Fitting an antibody Fv to a T9SS type A sorting domain-containing protein

This site asks a binder to handle mixed chemistry at close quarters. The target, a T9SS type A sorting domain-containing protein from the Bacteroidota/Chlorobiota group, presents an aspartate, an arginine and a lysine in a row, near strands that carry both greasy and polar side chains. Covering such groups strips away their water, a cost that new interactions have to repay.

Target sequence: MHSPTSAKREAPWTAPEVAEVVVAPNPTNGKTIIRCTAVAVPEAVVDIVDLQGNIVATQRGVTTADKTLEVEFNASDVAAGTYHYRVSADRKQLATGSFTVIK

Starting Fv: VH: EVKLHQSGAELVNPGASVKISCKAPGYTFIYLNMEWVKQRPGHGLEWIGEIDPGNGETNYNEKFKDKATFTADTSSNTAYMQLSSLTSDDSAVYYCAKFSSAYWGQGTTVTVSS VL: DIELTQSPSSMYASLGERVTITCKASQDVRKMLNWFQQKPGKSPKTLIYHADFLMDGVPSRFSGSGSGQDYSLIISSLEFEDMGIYYCLQYYSIPLTFGGGTKLELK

Folding the sequences together gives this model.
């Protein structure tokens, strides 16, 4: 039996990049806020991705002193449906999730 | 604002080694790769490689794989690049950078005397 | 390896002129492309990161655009202090690579 870490003898440091991401309003028909807490990096990029994998928007977030990062997305310009957000710094993904655009 | 501070200029003999340091603010050190870059007149900019200070993983440009060695010390928020077996071709300005956050060190000039 | 081809390699421009510098990647770099300026004897100064995000403290006359393989740096109205060499850099995949630079000189 091999543990989940047998290919990685030291548990890789995957410390929480963000503690929680909330998208509100969700669903949204217009502006929505993607809010990340416990953010350890000074800034990050948030991509909004459709189900085909296309990046439909990119926003830069700057982390405040209380370790919060917020970006705004205006859903008026995209079709209704399910979208993913992807929060990254460097070539490292910090968080991902989904939200719904309605019309 | 993140600022990267590098160790001072080095004048060294051929065949020697040098170790260049790059200190970063603590809250960004372990979460972002440290990149190392060489600049010489007439040769443009060359990526030497990178280290993930959080887990110690390294990626080297194949051109520099036998020349450079990266380490990081999380207790001091300092990354290091050691250059070995120095020749005149190693005379250059060396930068550390955190590209995903767009920060560059001030540069470290290494001069290999002949 | 991803090649970055900058155009032009050098150019002359007049004060107040709109300047456009391009960087073409040999494959999609997903906007993971920075622009930086370097003056003789100085360390690089990042102007634009992630294709189009203006660094704090960089004059608003600088902007970046592009996606996929095609990226541009734009100076809307050239100023004297804008002379120097401009580079693009992709950080999408290893090895990380730089453009060859664009030397911007006063006409």
């Amino acid at each position: 039996m091999h543990s989940p870490t047998s290919a990685k003898r030291e548990a890789p440091w995957t410390a929480p990049e963000v503690a929680e991401v909330v998208v509100a309003p969700n669903p949204t028909n217009g502006k929505t806020i993607i809010r990340c807490t416990a953010v350890a990096v000074p800034e990050a990029v948030v991509d909004i991705v459709d189900l085909q994998g296309n990046i439909v928007a990119t926003q830069r977030g700057v982390t405040t002193a209380d370790k919060t990062l917020e970006v705004e997305f205006n859903a008026s310009d995209v079709a209704a449906g399910t979208y993913h957000y992807r929060v990254s710094a460097d070539r490292k993904q910090l968080a991902t999730g989904s939200f719904t655009v309605i019309k | 604002e993140v600022k990267l501070h590098q160790s001072g200029a080095e004048l060294v003999n051929p065949g020697a080694s040098v170790k260049i340091s790059c200190k970063a603010p603590g809250y960004t050190f372990i979460y972002l790769n440290m990149e190392w870059v060489k600049q010489r007149p007439g040769h443009g900019l060359e990526w030497i490689g990178e280290i993930d200070p959080g887990n110690g993983e390294t990626n080297y440009n194949e051109k520099f794989k036998d020349k450079a060695t990266f380490t990081a010390d999380t207790s001091s928020n300092t990354a290091y690049m050691q250059l070995s077996s120095l020749t005149s071709d190693d005379s250059a300005v060396y930068y550390c950078a955190k590209f995903s956050s767009a920060y560059w060190g001030q540069g470290t000039t290494v001069t290999v005397s002949s | 390896d991803i090649e970055l081809t900058q155009s032009p390699s050098s150019m002359y421009a007049s004060l107040g002129e709109r300047v456009t510098i391009t960087c073409k990647a040999s494959q999609d770099v997903r906007k993971m492309l920075n622009w930086f300026q370097q003056k003789p004897g100085k360390s690089p100064k990042t102007l634009i990161y992630h294709a189009d995000f203006l660094m704090d403290g960089v004059p608003s006359r600088f902007s970046g655009s592009g996606s996929g393989q095609d990226y541009s740096l734009i100076i809307s109205s050239l100023e004297f202090e804008d002379m120097g060499i401009y580079y693009c850099l992709q950080y999408y995949s290893i090895p990380l690579t730089f453009g060859g630079g664009t030397k911007l000189e006063l006409k």

All structures and binding outcomes here are computer predictions, not measurements. Numbering runs sequentially along each chain. Binder residues carry VH or VL, and residues without a chain label belong to the target.

The first variant, VH I30T + L32K + S100H + S101H, is expected to be a weaker binder than the starting Fv. Originally VH S100 hydrogen bonds to the backbone of target D90 and VH I30 rests against W13, while VH L32 and VH S101 only graze the surface. The variant has no reliable pose. Crowding D90 or placing a lysine near V41 could be the trouble, but the swaps cannot be judged separately.

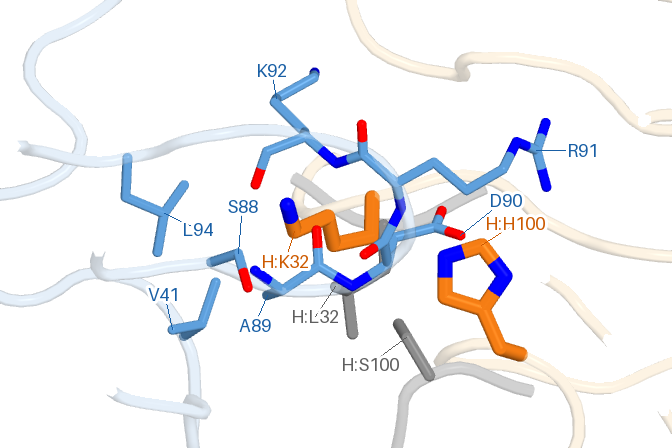
VH S100H + L32K overlaid on the earlier pose near target V41, D90 and R91, with old side chains gray, new ones orange and target residues blue. These views use one predicted model apiece and draw its polar contacts as dashes; some don't hold up in repeat predictions, and the text doesn't count them.

VL K31T, also made on the starting Fv, gives a weaker predicted binder too. The lysine only brushes target T58, and the threonine version cannot be placed with confidence, so the contacts leave this loss unexplained.

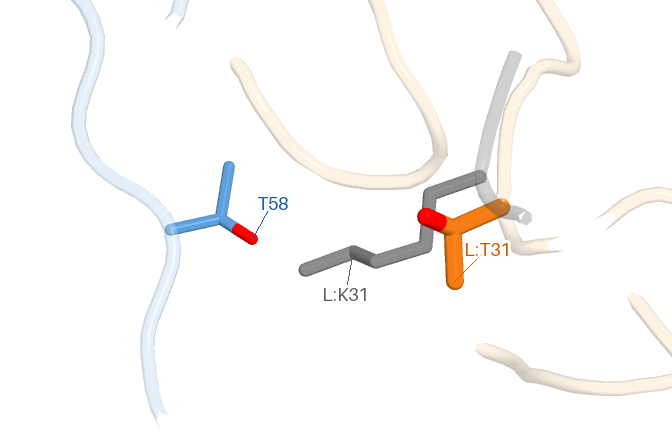
VL K31T beside target T58, overlaid on the earlier pose.

With VH N33F, the Fv is expected to be a stronger binder, and this becomes the running best. The asparagine in CDR-H1 hydrogen bonds to target D90, whereas the phenylalanine lies against R91 and K92. Elsewhere, the VL Y91 backbone gains a hydrogen bond to R91, and VH S100 loses its bond to the D90 backbone. Arginine and lysine have long hydrocarbon stems and positive tips, both good partners for an aromatic ring, which may outweigh the lost bonds.

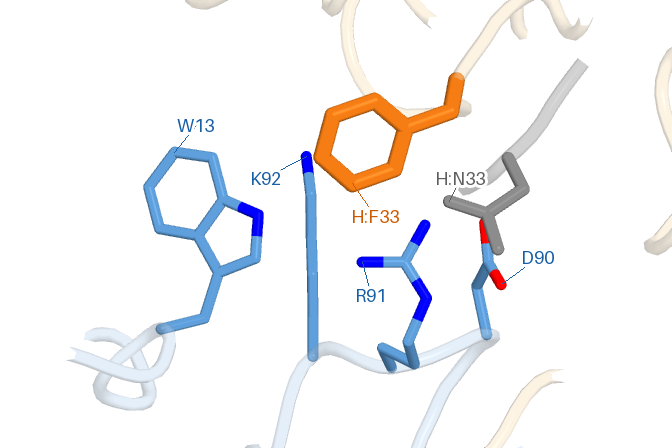
VH N33F among target W13, D90, R91 and K92.

Adding VL R30L + Y49G + F53P + Y91G is expected to make a far weaker binder, and no dependable pose emerges. In the running best, VL F53 covers target V45, T58, Q59 and R60, VL Y91 engages D90 and R91, and VL Y49 skims V45 and D90. Removing these rings probably costs more than any relief from taking VL R30 away from the similarly charged R86.

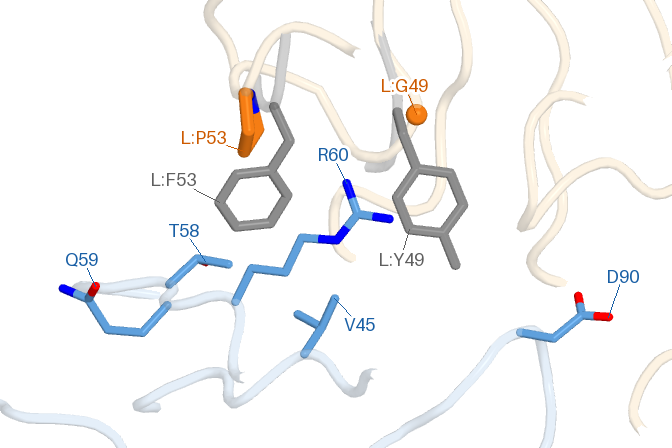
VL F53P + Y49G on the earlier pose, with target V45, T58, Q59, R60 and D90.

VH T28Y leaves predicted binding about the same, so it is not kept. The threonine in CDR-H1 just reaches target P42. The tyrosine settles against both V41 and P42, and the pose shifts. More contact evidently need not bring a net gain.

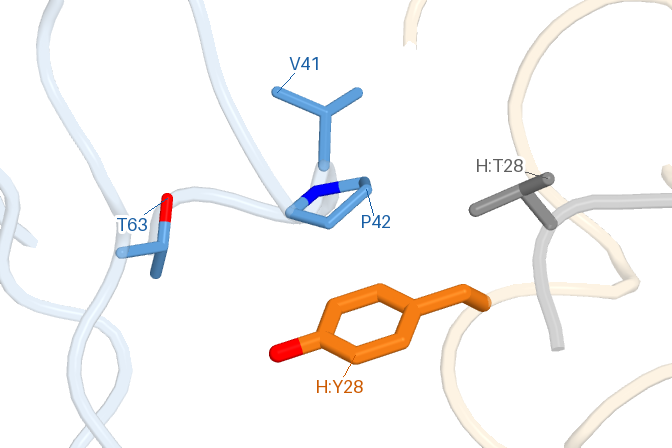
VH T28Y near target V41, P42 and T63.

Next comes VH F33V + S100R with VL M32N + M55Y, expected to be a much weaker binder. Beforehand, VH F33 and VL M32 both lean on target R91, while VH S100 lightly meets D90 and VL M55 lightly meets R60. With no trustworthy new pose, one plausible reading is that R91 loses its nonpolar cover and gains a repelling arginine nearby.

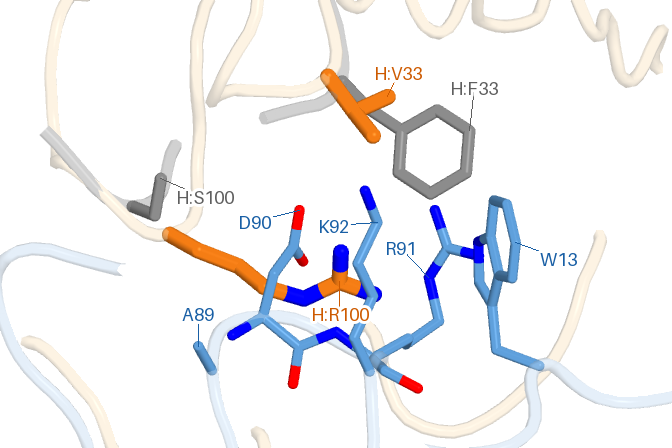
VH F33V + S100R superimposed on the earlier pose around target D90, R91 and K92.

The single swap VL L96T should, by prediction, give a far weaker binder. This CDR-L3 leucine sits against target R91. Threonine is shorter and more polar, so it likely supports the arginine's stem poorly, though there is no firm pose to confirm that.

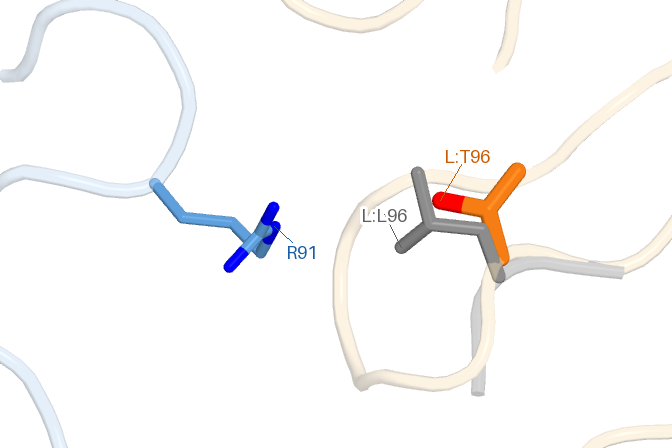
VL L96T next to target R91, shown on the earlier pose.

A much weaker binder is also expected from VL Y91R. The tyrosine presses on target D90, and its backbone bonds to R91. An arginine might pair with D90, but it would also bring positive charge near R91 and give up the ring. Either could explain the drop, and the variant's placement is uncertain.

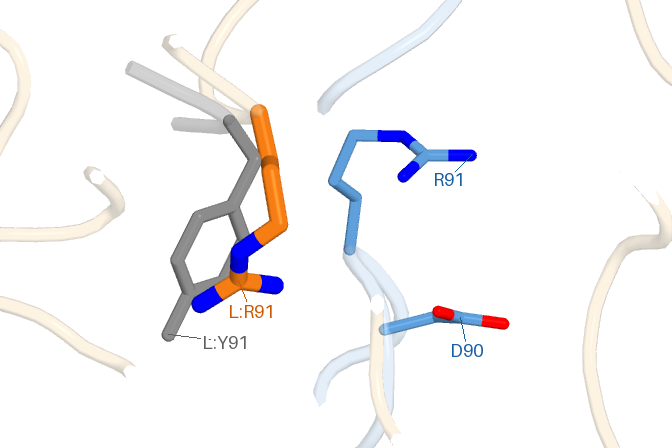
VL Y91R with target D90 and R91.

For VH D52I with VL M55V + Y92I + L96I, expected binding is essentially unchanged, and the running best stands. The VH D52 salt bridge to target K92 disappears, VL I96 only grazes R91, VL I92 stays marginal, and VL V55 makes no lasting contact. The VH E35 salt bridge to R91 and the VL Y91 packing on D90 go too. In the shifted pose, however, VH E57 pairs with K92, VH L32 meets V41 and VH F33 reaches D90, which may balance the losses.

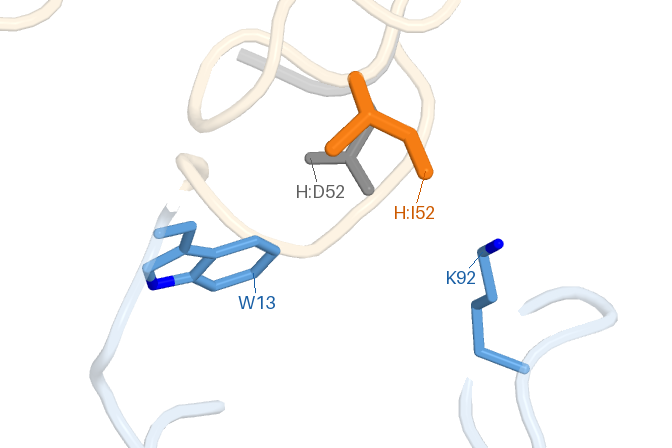
VH D52I near target W13 and K92, with the old binder laid onto the new pose.

VH G54E + F99L with VL R30Q + L54G is expected to be a stronger binder, and all these swaps carry forward. VL R30 had held a positive charge against target R86. The glutamine instead hydrogen bonds to R86 and rests on I55. VH E54, VH L99 and VL G54 make new, faint contacts with K92, D90 and R60, respectively, while R91 loses its salt bridge to VH E35 and its bond to the VL Y91 backbone. Trading repulsion for a hydrogen bond is an attractive explanation, but no variant isolates it.

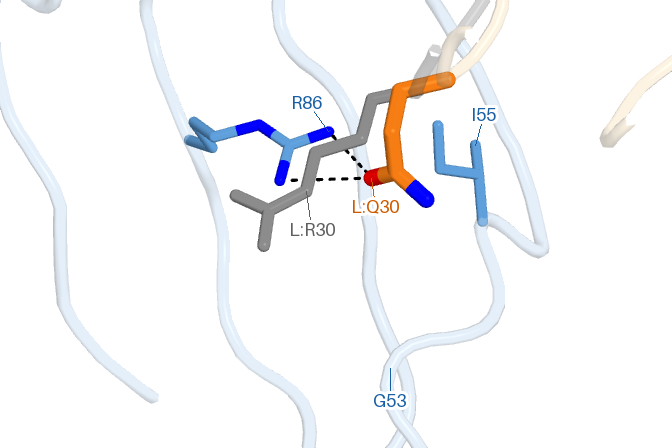
VL R30Q beside target G53, I55 and R86.

Against this new running best, VH F33N with VL Q30R + F53M + Y92H is predicted to be a far weaker binder, with no settled pose. It removes the VH F33 ring from target K92 and the VL F53 ring from the strands around V45, and returns a positive charge to the vicinity of R86. VL Y92 had only skimmed R91. Several of these changes could contribute.

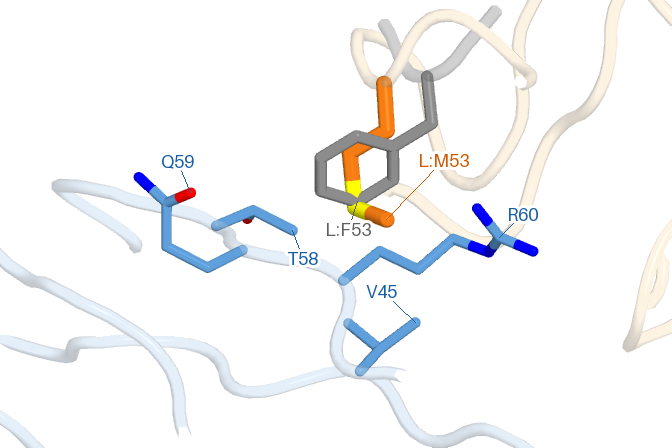
VL F53M with target V45, T58, Q59 and R60.

Combining VH L32V + E54K with VL K31R + Y49F likewise gives a much weaker expected binder that cannot be reliably positioned. In the running best, VH L32 nestles against target V41 and A89, VL K31 lies on I55 and hydrogen bonds to T58, and VL Y49 bonds to the D90 backbone. Phenylalanine lacks the hydroxyl for that bond, and VH K54 would put like charge near K92. Both are suspects, neither proven.

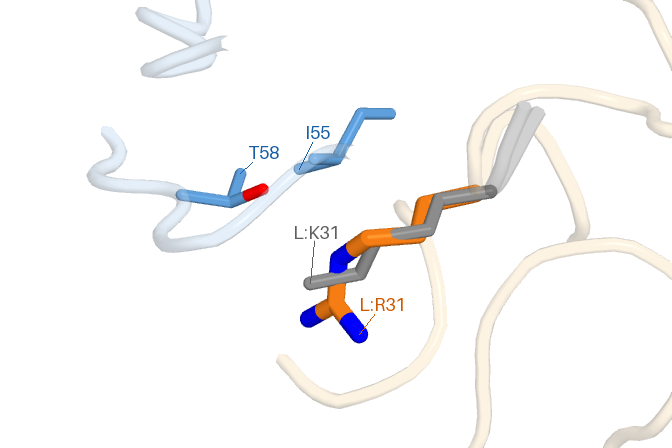
VL K31R by target I55 and T58, overlaid on the earlier pose.

VL M32L alone is expected to produce a far weaker binder. The CDR-L1 methionine lies against target R91, and the leucine version yields no convincing pose. Both are hydrophobic, so shape may be the issue: a flexible, unbranched chain can fit where a branched one cannot.

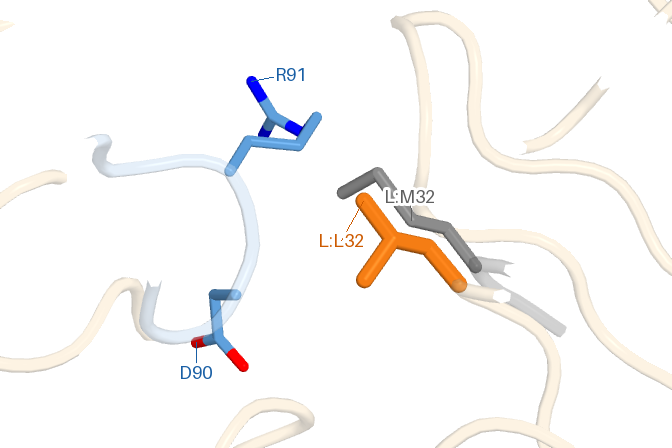
VL M32L near target D90 and R91, placed on the earlier pose.

VL Y92W is expected to be a far stronger binder and becomes the running best. The CDR-L3 tyrosine grazes target R91, and the tryptophan only grazes R86 and R91, so its own contacts hardly explain the gain. The pose shifts, bringing VH E50 and VL L96 against R91 as VL M32 lets go. The larger ring may help indirectly by reseating the interface.

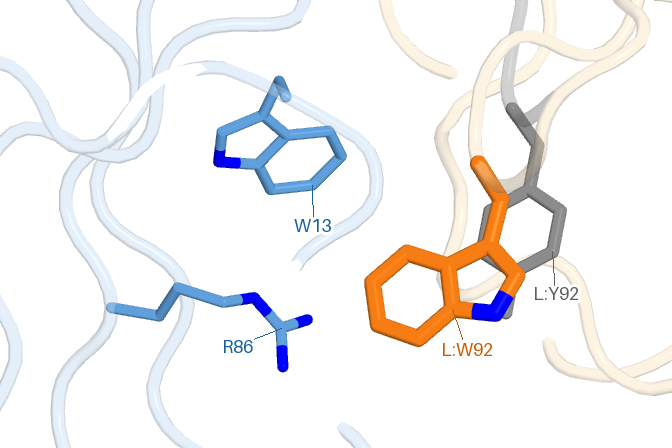
VL Y92W with target W13 and R86.

With VL F53T added, the prediction is a much weaker binder. The CDR-L2 phenylalanine spans target V45, T58, Q59 and R60. The variant has no dependable pose, but threonine is probably too small to cover that surface.

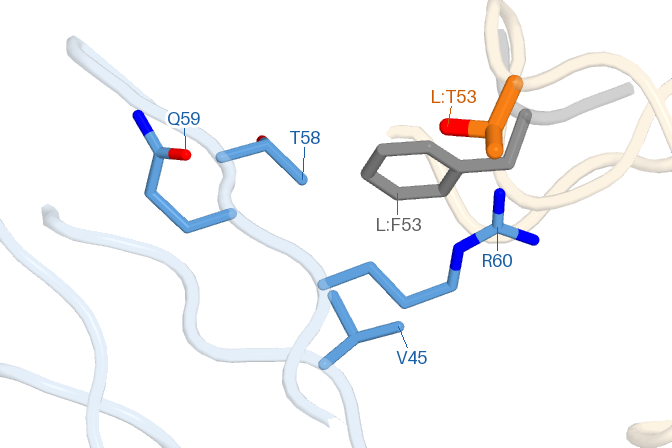
VL F53T on the earlier pose over target V45, T58, Q59 and R60.

VL F53E is also expected to be a far weaker binder, again without a clear pose. Glutamate could in principle pair with target R60, but it replaces the ring over V45 with a charge. Together with the threonine result, this suggests that the patch prefers broad nonpolar cover.

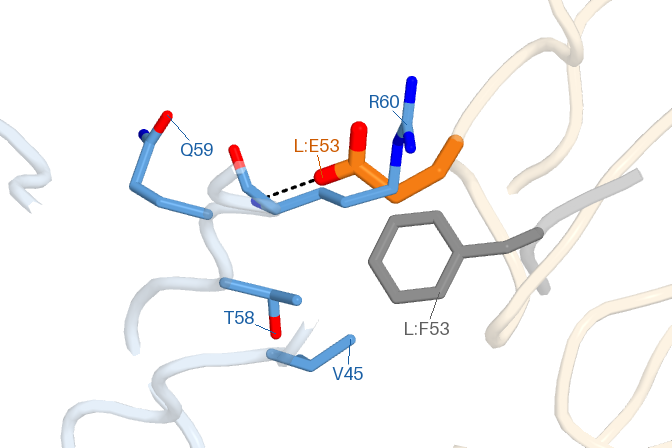
VL F53E with target V45, T58, Q59 and R60.

The best design overall carries VH N33F + G54E + F99L and VL R30Q + L54G + Y92W. It is expected to be a far stronger binder than the starting Fv, and its interface is modelled with confidence.

Final Fv: VH: EVKLHQSGAELVNPGASVKISCKAPGYTFIYLFMEWVKQRPGHGLEWIGEIDPENGETNYNEKFKDKATFTADTSSNTAYMQLSSLTSDDSAVYYCAKLSSAYWGQGTTVTVSS VL: DIELTQSPSSMYASLGERVTITCKASQDVQKMLNWFQQKPGKSPKTLIYHADFGMDGVPSRFSGSGSGQDYSLIISSLEFEDMGIYYCLQYWSIPLTFGGGTKLELK

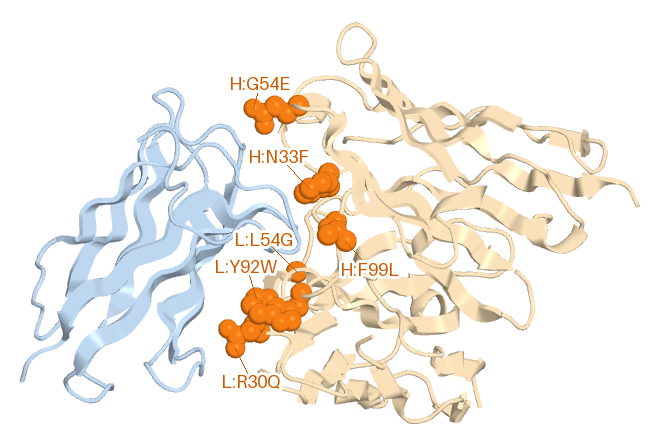
The whole final complex, with the target pale blue, the binder pale orange and the side chains that differ from the start as orange spheres.

The predictions favor a binder that wraps target D90, R91 and K92 in nonpolar side chains while supplying polar partners. That means rings at VH 33 and VL 91 and a leucine-sized hydrophobe at VL 96, with tryptophan at VL 92. Methionine beats leucine at VL 32, at least before the tryptophan arrives. In the final model, VH E50 pairs with R91, VH D52 and VH E54 pair with K92, and VH S100 and VL Y49 hydrogen bond to D90, although none of these is tested alone.

Around the strands, the predictions favor phenylalanine at VL 53 and lysine at VL 31, and less certainly a neutral hydrogen bonder at VL 30 facing R86. They argue against adding positive charge near the target's basic residues, and against replacing the packing side chains with small polar or charged ones, even where a salt bridge looks available.